# Nanobody substitutions at the interface with an anti-sigma factor antagonist

The target is an anti-sigma factor antagonist from Pseudomonadota.

Target sequence: MNIDVDRRDEAIVATVQAPRLDAAQASAFRTALLDVVKDGPTARLVLDLQAVKMIDSSGLGVLVSVLKSMGGRGSIAIAGASAAVQGVFKLTRLDRVFPLHDSVAAALAA

Starting nanobody (VHH), numbered sequentially along the chain: QVQLQESGGGLVQAGGSLRLSCAASGSVTNIKISGWYRQAPGKQREFVAISVGDDTLEAGSVKGRFTISRDNAKNTVYLQMNSLEPEDTAVYYCNVVYGMRQYWGQGTQVTVSA

Modelled complex:
């Protein structure tokens, strides 16, 4: 899975370049995100989903497991998600776990 | 239509354990997304635990003490609560997401005495 990583002092910005985060992509997505966060276990991850058109329970489960692996001091914020993708987070109440922001800039300013 | 019934709440001494159950009935099979929330008097409802498929997460305040699980043969979601503290006193609510809708139980009271 192609994830573009920009490591900054205050956060890791990861841009997911896949259109779908579903069961077919879940294993690759999990492996890629765990690799992104392994060097900064207490890091703040900003996940840019602007290229993602669809996410289902399998993709959401990956986010849950990666956040769990970061321990109590790591965090994941969501940036740039479409209205459809934001709706999935809100329906599942995972917007209470993963804060949603309109842009990477907004997520970093929070 | 899905209906949720919580049970297992009650009064317990600090350091004790409780297991909450949330039985789902109606047109529901294979619950994938479920969670537990709680509301203390005068506070907003707060996240306690969530299950998404086989992946689970507990809030930092209860990490290591509470465990969410489910039994899909019984359409039942559980919250095992160990090492209870007075700060855990609240009404506990089950949430299930099914068929593009959220469902909530009526809540069960948990009271932890010093």
């Amino acid at each position: 899975m192609n994830i573009d990583v920009d490591r900054r002092d205050e956060a890791i910005v990861a841009t997911v370049q896949a259109p779908r985060l579903d069961a077919a992509q879940a294993s690759a997505f999990r492996t890629a995100l765990l690799d992104v966060v392994k060097d900064g276990p207490t890091a703040r991850l900003v996940l840019d989903l602007q290229a993602v058109k669809m996410i289902d329970s399998s993709g959401l489960g990956v986010l849950v497991s990666v956040l769990k692996s970061m321990g109590g001091r790591g965090s994941i914020a969501i940036a740039g998600a479409s209205a459809a993708v934001q709706g999935v987070f809100k329906l599942t109440r995972l917007d209470r776990v993963f804060p949603l922001h309109d842009s990477v800039a907004a997520a970093l300013a929070a | 239509q899905v209906q949720l019934q919580e049970s297992g709440g009650g009064l317990v001494q600090a350091g004790g354990s409780l297991r909450l159950s949330c039985a789902a009935s109606g047109s529901v099979t294979n619950i994938k997304i479920s969670g537990w929330y709680r509301q203390a008097p005068g506070k907003q409802r707060e996240f306690v635990a969530i299950s998404v498929g086989d992946d689970t997460l507990e809030a930092g305040s209860v990490k290591g003490r509470f465990t969410i699980s489910r039994d899909n043969a019984k359409n039942t979601v559980y919250l095992q609560m160990n090492s209870l503290e007075p700060e855990d006193t609240a009404v506990y609510y089950c949430n299930v997401v099914y068929g593009m809708r959220q469902y909530w139980g009526q809540g069960t009271q948990v009271t932890v005495s010093a």

All structures and binding outcomes described here are computed predictions, not measurements.

## Contacts around target Ser57 and Leu91

Once I33N is in the binder's CDR1, predicted affinity is much lower than for the starting design, which is the initial baseline. Binder Ile33 lies against target Ser57 and Thr92, whereas the asparagine variant cannot be placed on the target with confidence. The site may need a nonpolar side chain, although the uncertain structure leaves this an inference.

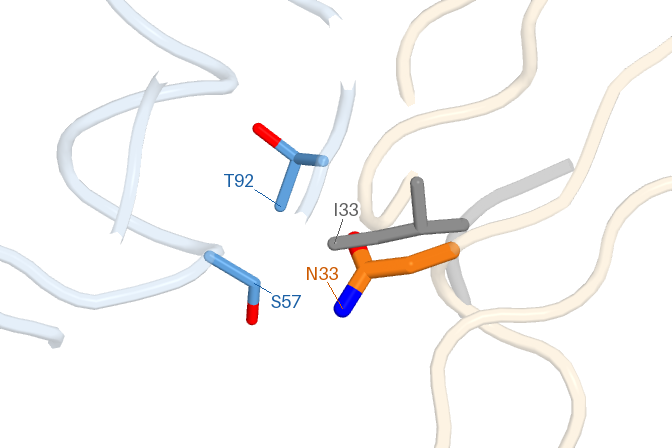
I33N beside target Ser57 and Thr92, with the old side chain in gray, the new one in orange and target residues in blue. Only one of the repeated predictions is pictured each time, with dashes for its possible hydrogen bonds; the text counts only contacts that most of the models share.

The Q102D variant, altered in CDR3, is predicted to bind the target far more weakly. Binder Gln102 hydrogen-bonds to the backbone of target Leu91 and rests against target Arg93. Aspartate trades these contacts for a salt bridge with that arginine. A carboxylate cannot donate a hydrogen bond to a backbone carbonyl, and the new charge pair apparently does not compensate.

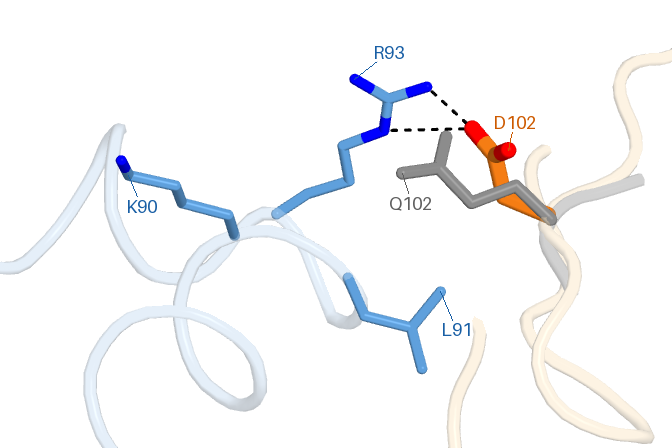
Q102D with target Lys90, Leu91 and Arg93.

With V52D in CDR2, binding is predicted to worsen sharply. Binder Val52 sits against target Ser57, Leu60 and Gly61, and no reliable complex emerges with aspartate in its place. Burying a charge against this uncharged stretch of helix is likely to be costly.

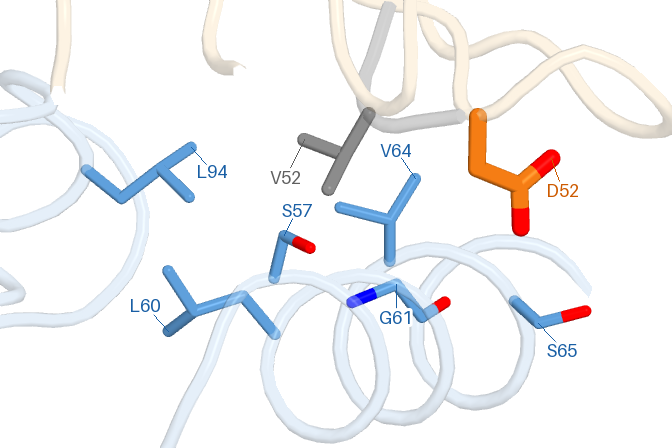
V52D with target Ser57, Leu60, Gly61, Val64, Ser65 and Leu94.

For the Q102Y variant, binding is expected to fall far below the baseline. Tyrosine touches target Leu91 but keeps neither the glutamine's backbone hydrogen bond nor its contact with target Arg93. Both aspartate and tyrosine lose that bond, which suggests that the amide matters here.

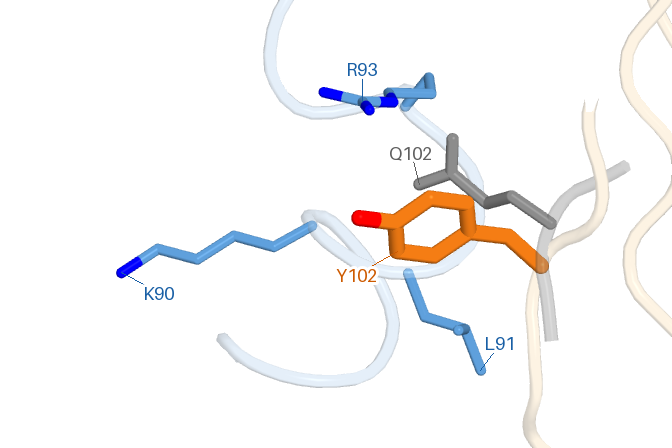
Q102Y with target Lys90, Leu91 and Arg93.

## The margins of the CDR loops

Modelling G53L in CDR2 suggests better binding to the target. Binder Gly53 has no side chain and makes no consistent contact, while leucine reaches target Ser57 and Ser58. The gain plausibly comes from covering more of the helix next to binder Val52. G53L is carried into the baseline.

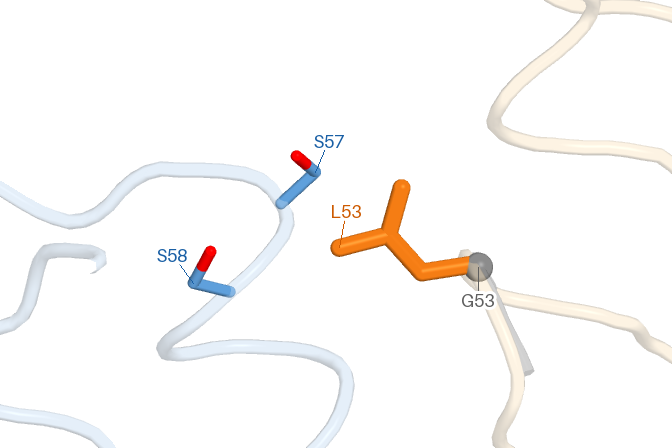
G53L with target Ser57 and Ser58.

For the binder carrying K32Y in CDR1, predicted association is strongly disfavored relative to the baseline. Binder Lys32 only grazes target Ser57, and tyrosine finds no lasting partner. Elsewhere, a salt bridge between binder Glu58 and target Lys68 disappears. The local contacts do not explain so large an effect.

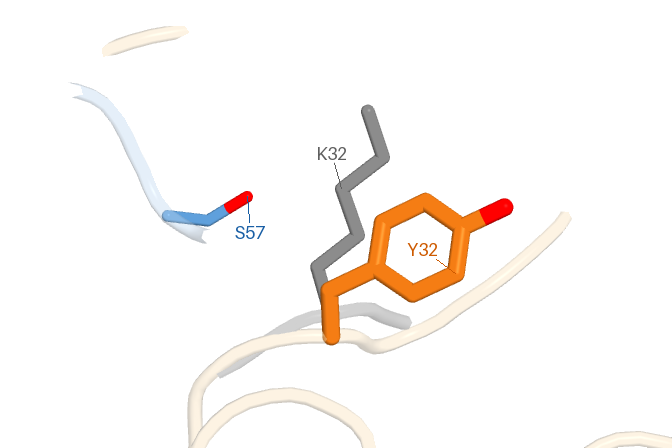
K32Y with target Ser57.

Once M100Q is introduced in CDR3, affinity is predicted to be higher. Binder Met100 lies against target Leu91, which glutamine only brushes in this model, so added contact does not account for the gain. A polar side chain may suit a position that is perhaps partly exposed to water. M100Q joins G53L in the baseline.

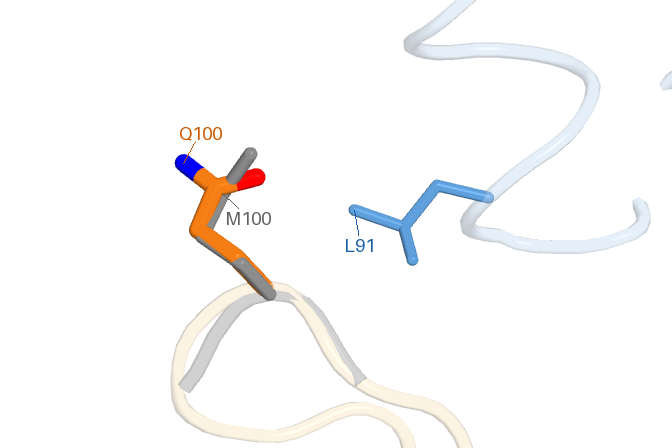
M100Q with target Leu91.

## CDR2 and CDR3 along the target helices

The variant combining L57G in CDR2 with V97T in CDR3 is computed to bind much worse. Binder Leu57 contacts target Leu67 and Lys68, whereas glycine scarcely reaches target Val64 and Lys68. Binder Val97 covers target Leu91 and Thr92, and threonine keeps only the latter.

Other contacts shift too. Binder Ile50 gains target Val64 and binder Lys63 gains target Gly71, but binder Tyr37 leaves target Arg93, binder Val52 leaves target Val64, and binder Thr56 loses its backbone hydrogen bond to target Lys68. Both substitutions remove nonpolar surface, and their effects cannot be separated.

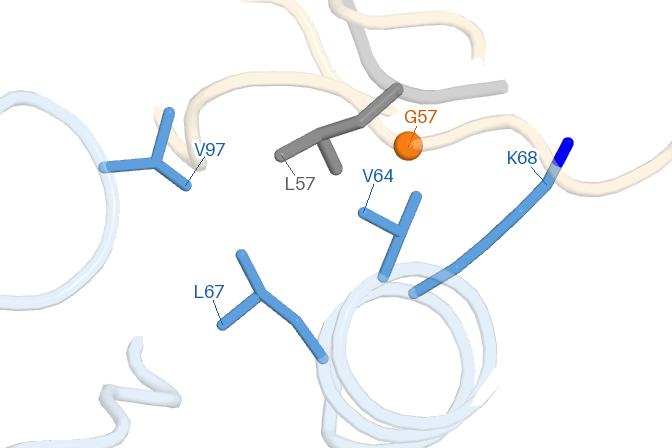
The L57G site with target Val64, Leu67, Lys68 and Val97.

With V52P in the binder, predicted binding deteriorates greatly. In this baseline, binder Val52 contacts target Ser57, Leu60, Gly61 and Val64, while the proline variant yields no trustworthy arrangement. Proline is nonpolar, but its ring constrains the backbone and may distort CDR2. Shape therefore seems to matter as well as polarity.

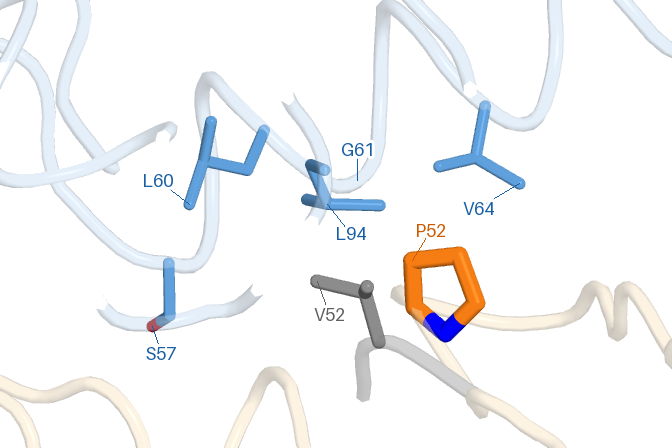
V52P with target Ser57, Leu60, Gly61, Val64 and Leu94.

For the Q100L variant, binding is expected to decrease relative to the baseline. Leucine restores the packing against target Leu91 that is marginal with binder Gln100. Methionine and leucine thus both make closer contact yet fare worse than glutamine, consistent with a preference for polarity that the contacts alone do not explain.

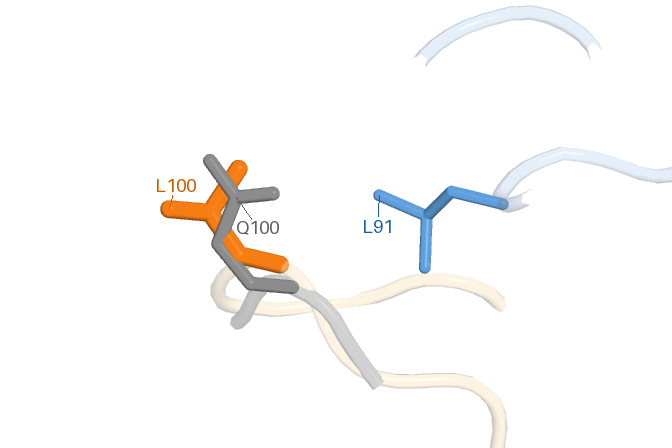
Q100L with target Leu91.

Modelling D55S in CDR2 together with N95L in CDR3 suggests stronger binding. Binder Asp55 forms a salt bridge with target Arg30 and lies against target Gly61, Val64 and Ser65. Serine gives up the salt bridge, keeps the packing and adds a hydrogen bond to the backbone of target Gly61.

Binder Asn95 hardly meets target Arg93, whereas leucine settles against it, possibly along the arginine's aliphatic stem. Framework Tyr37 of the binder also gains a hydrogen bond to the backbone of target Arg93. Either substitution, or both, could be responsible for the improvement, and both are carried forward.

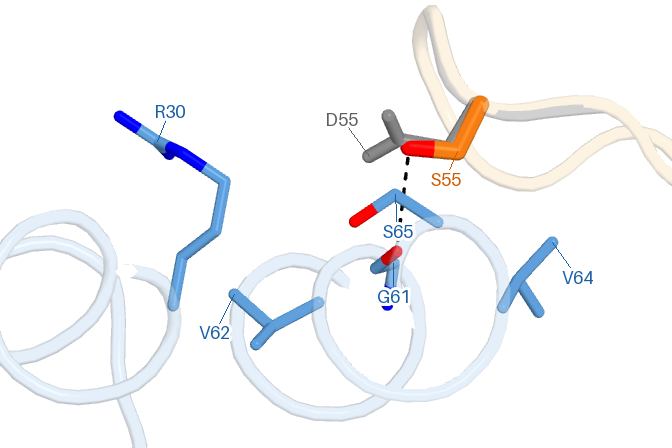
The D55S site with target Arg30, Gly61, Val62, Val64 and Ser65.

## The surface around target Leu60 and Gly61

For the binder carrying V52T and the CDR3 substitution R101H, computed association is heavily disfavored. Threonine retains the valine's contacts with target Gly61 and Val64 but loses target Ser57 and Leu60. At binder position 101, arginine and histidine alike only skim target Leu91.

Binder Leu53 comes away from target Ser57 and Ser58, and binder Ser55 loses its hydrogen bond to target Gly61. New contacts link binder Lys32 to target Ser57, binder Ile50 to target Val64, and binder Asp54 to target Arg30, the last by a salt bridge. A hydroxyl in place of a methyl may unsettle CDR2, but R101H could also contribute.

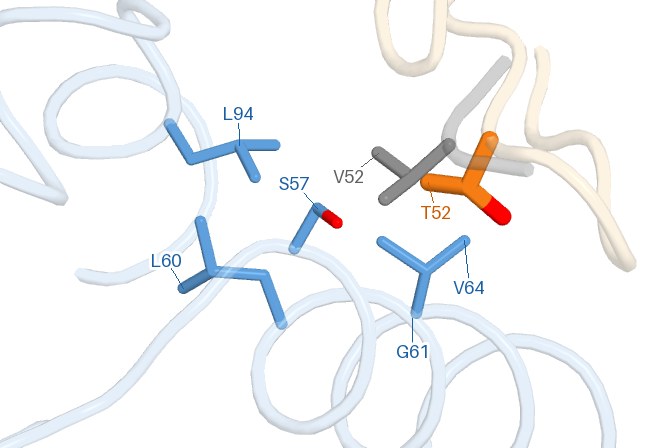
The V52T site with target Ser57, Leu60, Gly61, Val64 and Leu94.

Once I50M and V52D are both in CDR2, predicted affinity is far lower. In the baseline, binder Ile50 rests on target Leu94 and binder Val52 spans the neighboring helix surface. The modelled complex is too uncertain to assign contacts to either replacement. V52D alone has a similar effect on the starting design, so little can be inferred about I50M.

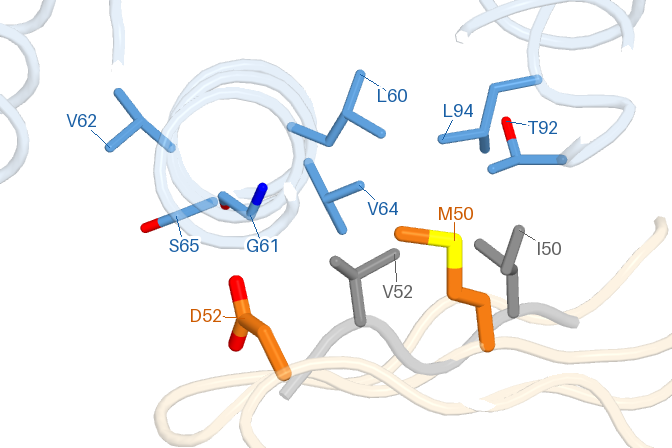
V52D and I50M with target Leu60, Gly61, Val62, Val64, Ser65, Thr92 and Leu94.

The V52I variant is predicted to bind less well than the baseline. Isoleucine keeps target Ser57, Leu60 and Gly61 but exchanges target Val64 for Leu94, and binder Tyr37 loses its hydrogen bond to the backbone of target Arg93. The penalty is milder than with aspartate or proline. The site appears closely fitted to valine, so that even an extra methylene may shift the binder.

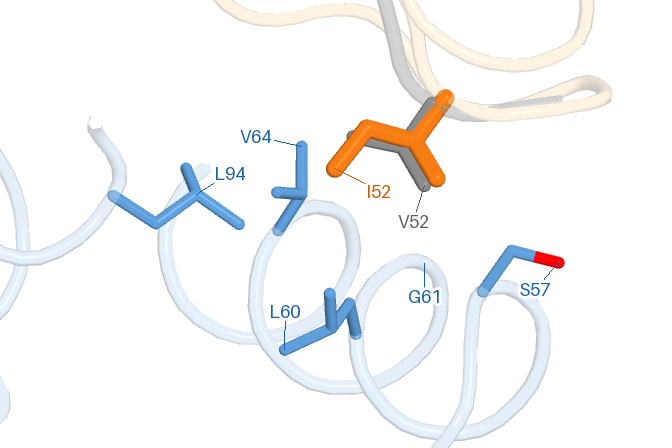
V52I with target Ser57, Leu60, Gly61, Val64 and Leu94.

## Contacts with the target backbone

With S55T in the binder, binding is predicted to weaken. Threonine stays against target Val64 and Ser65 but loses the serine's packing and hydrogen bond at target Gly61. Binder Leu57 gains target Val64, while binder Tyr37, Val52 and Leu53 lose their packing against target Arg93, Val64 and Ser58, respectively. The added methyl may keep the hydroxyl from approaching the helix backbone.

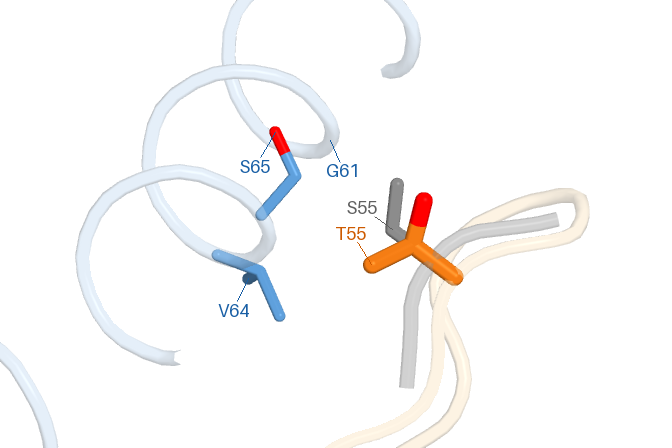
S55T with target Gly61, Val64 and Ser65.

When Q102Y is made on the current baseline, binding is expected to decrease greatly. Binder Gln102 here hydrogen-bonds to the backbones of target Lys90 and Leu91 and packs against the latter, and tyrosine preserves only the packing. Binder Lys63 also loses its hydrogen bond to the backbone of target Gly71, and binder Trp104 leaves target Arg93. As in the starting design, an aromatic ring seems a poor substitute for the amide.

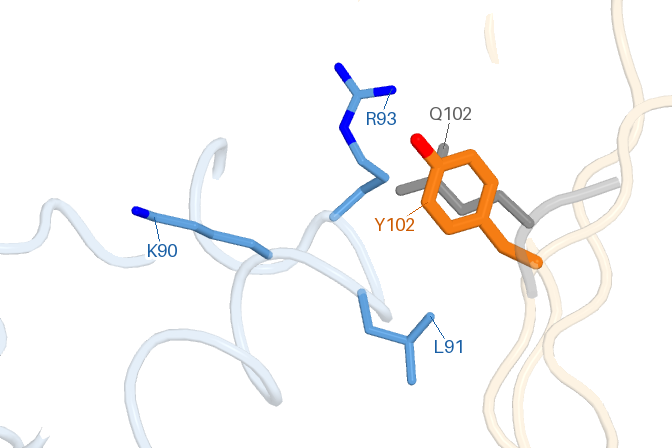
Q102Y with target Lys90, Leu91 and Arg93.

## The complex as a whole

The best design carries G53L, D55S, N95L and M100Q. It is predicted to bind far better than the starting nanobody, and its interface is modelled with confidence.

Final sequence: QVQLQESGGGLVQAGGSLRLSCAASGSVTNIKISGWYRQAPGKQREFVAISVLDSTLEAGSVKGRFTISRDNAKNTVYLQMNSLEPEDTAVYYCLVVYGQRQYWGQGTQVTVSA

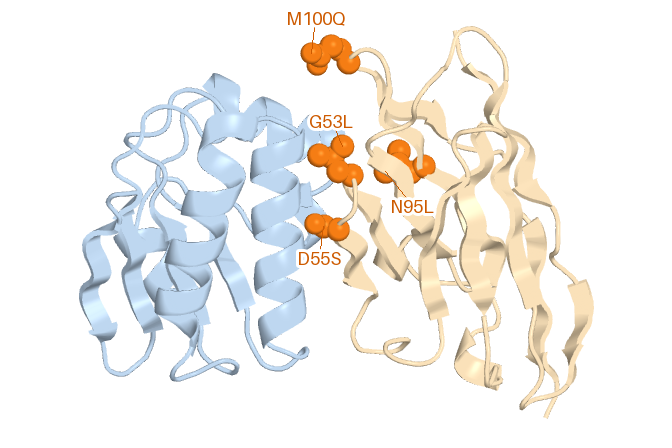
The final complex, with the target in pale blue, the binder in pale orange and side chains that differ from the start as orange spheres.

Along the target surface from Ser57 to Lys68, the predictions favor a closely fitted CDR2. This means valine at binder position 52, a nonpolar side chain such as leucine at 53, and a small hydrogen-bonding serine at 55, where threonine appears too bulky. Binder Thr56 hydrogen-bonds to target Lys68, and binder Leu57 covers target Leu67 and Lys68.

From target Lys90 to Val97, the models favor nonpolar packing edged by hydrogen bonds to the backbone. Binder Ile33, Phe47, Ile50 and Val97 supply the packing, while binder Tyr37, Leu95 and Trp104 surround target Arg93, although most of these are not tested individually. Glutamine is preferred at binder position 102, where it bonds to the target backbone, and at 100, where it outperforms nonpolar side chains.

The predictions argue against charge, proline or extra bulk at binder position 52, asparagine at 33, tyrosine at 32, aspartate or tyrosine at 102, and stripping nonpolar surface from 57 and 97 together. In these models, a new salt bridge does not make up for lost packing and backbone hydrogen bonds.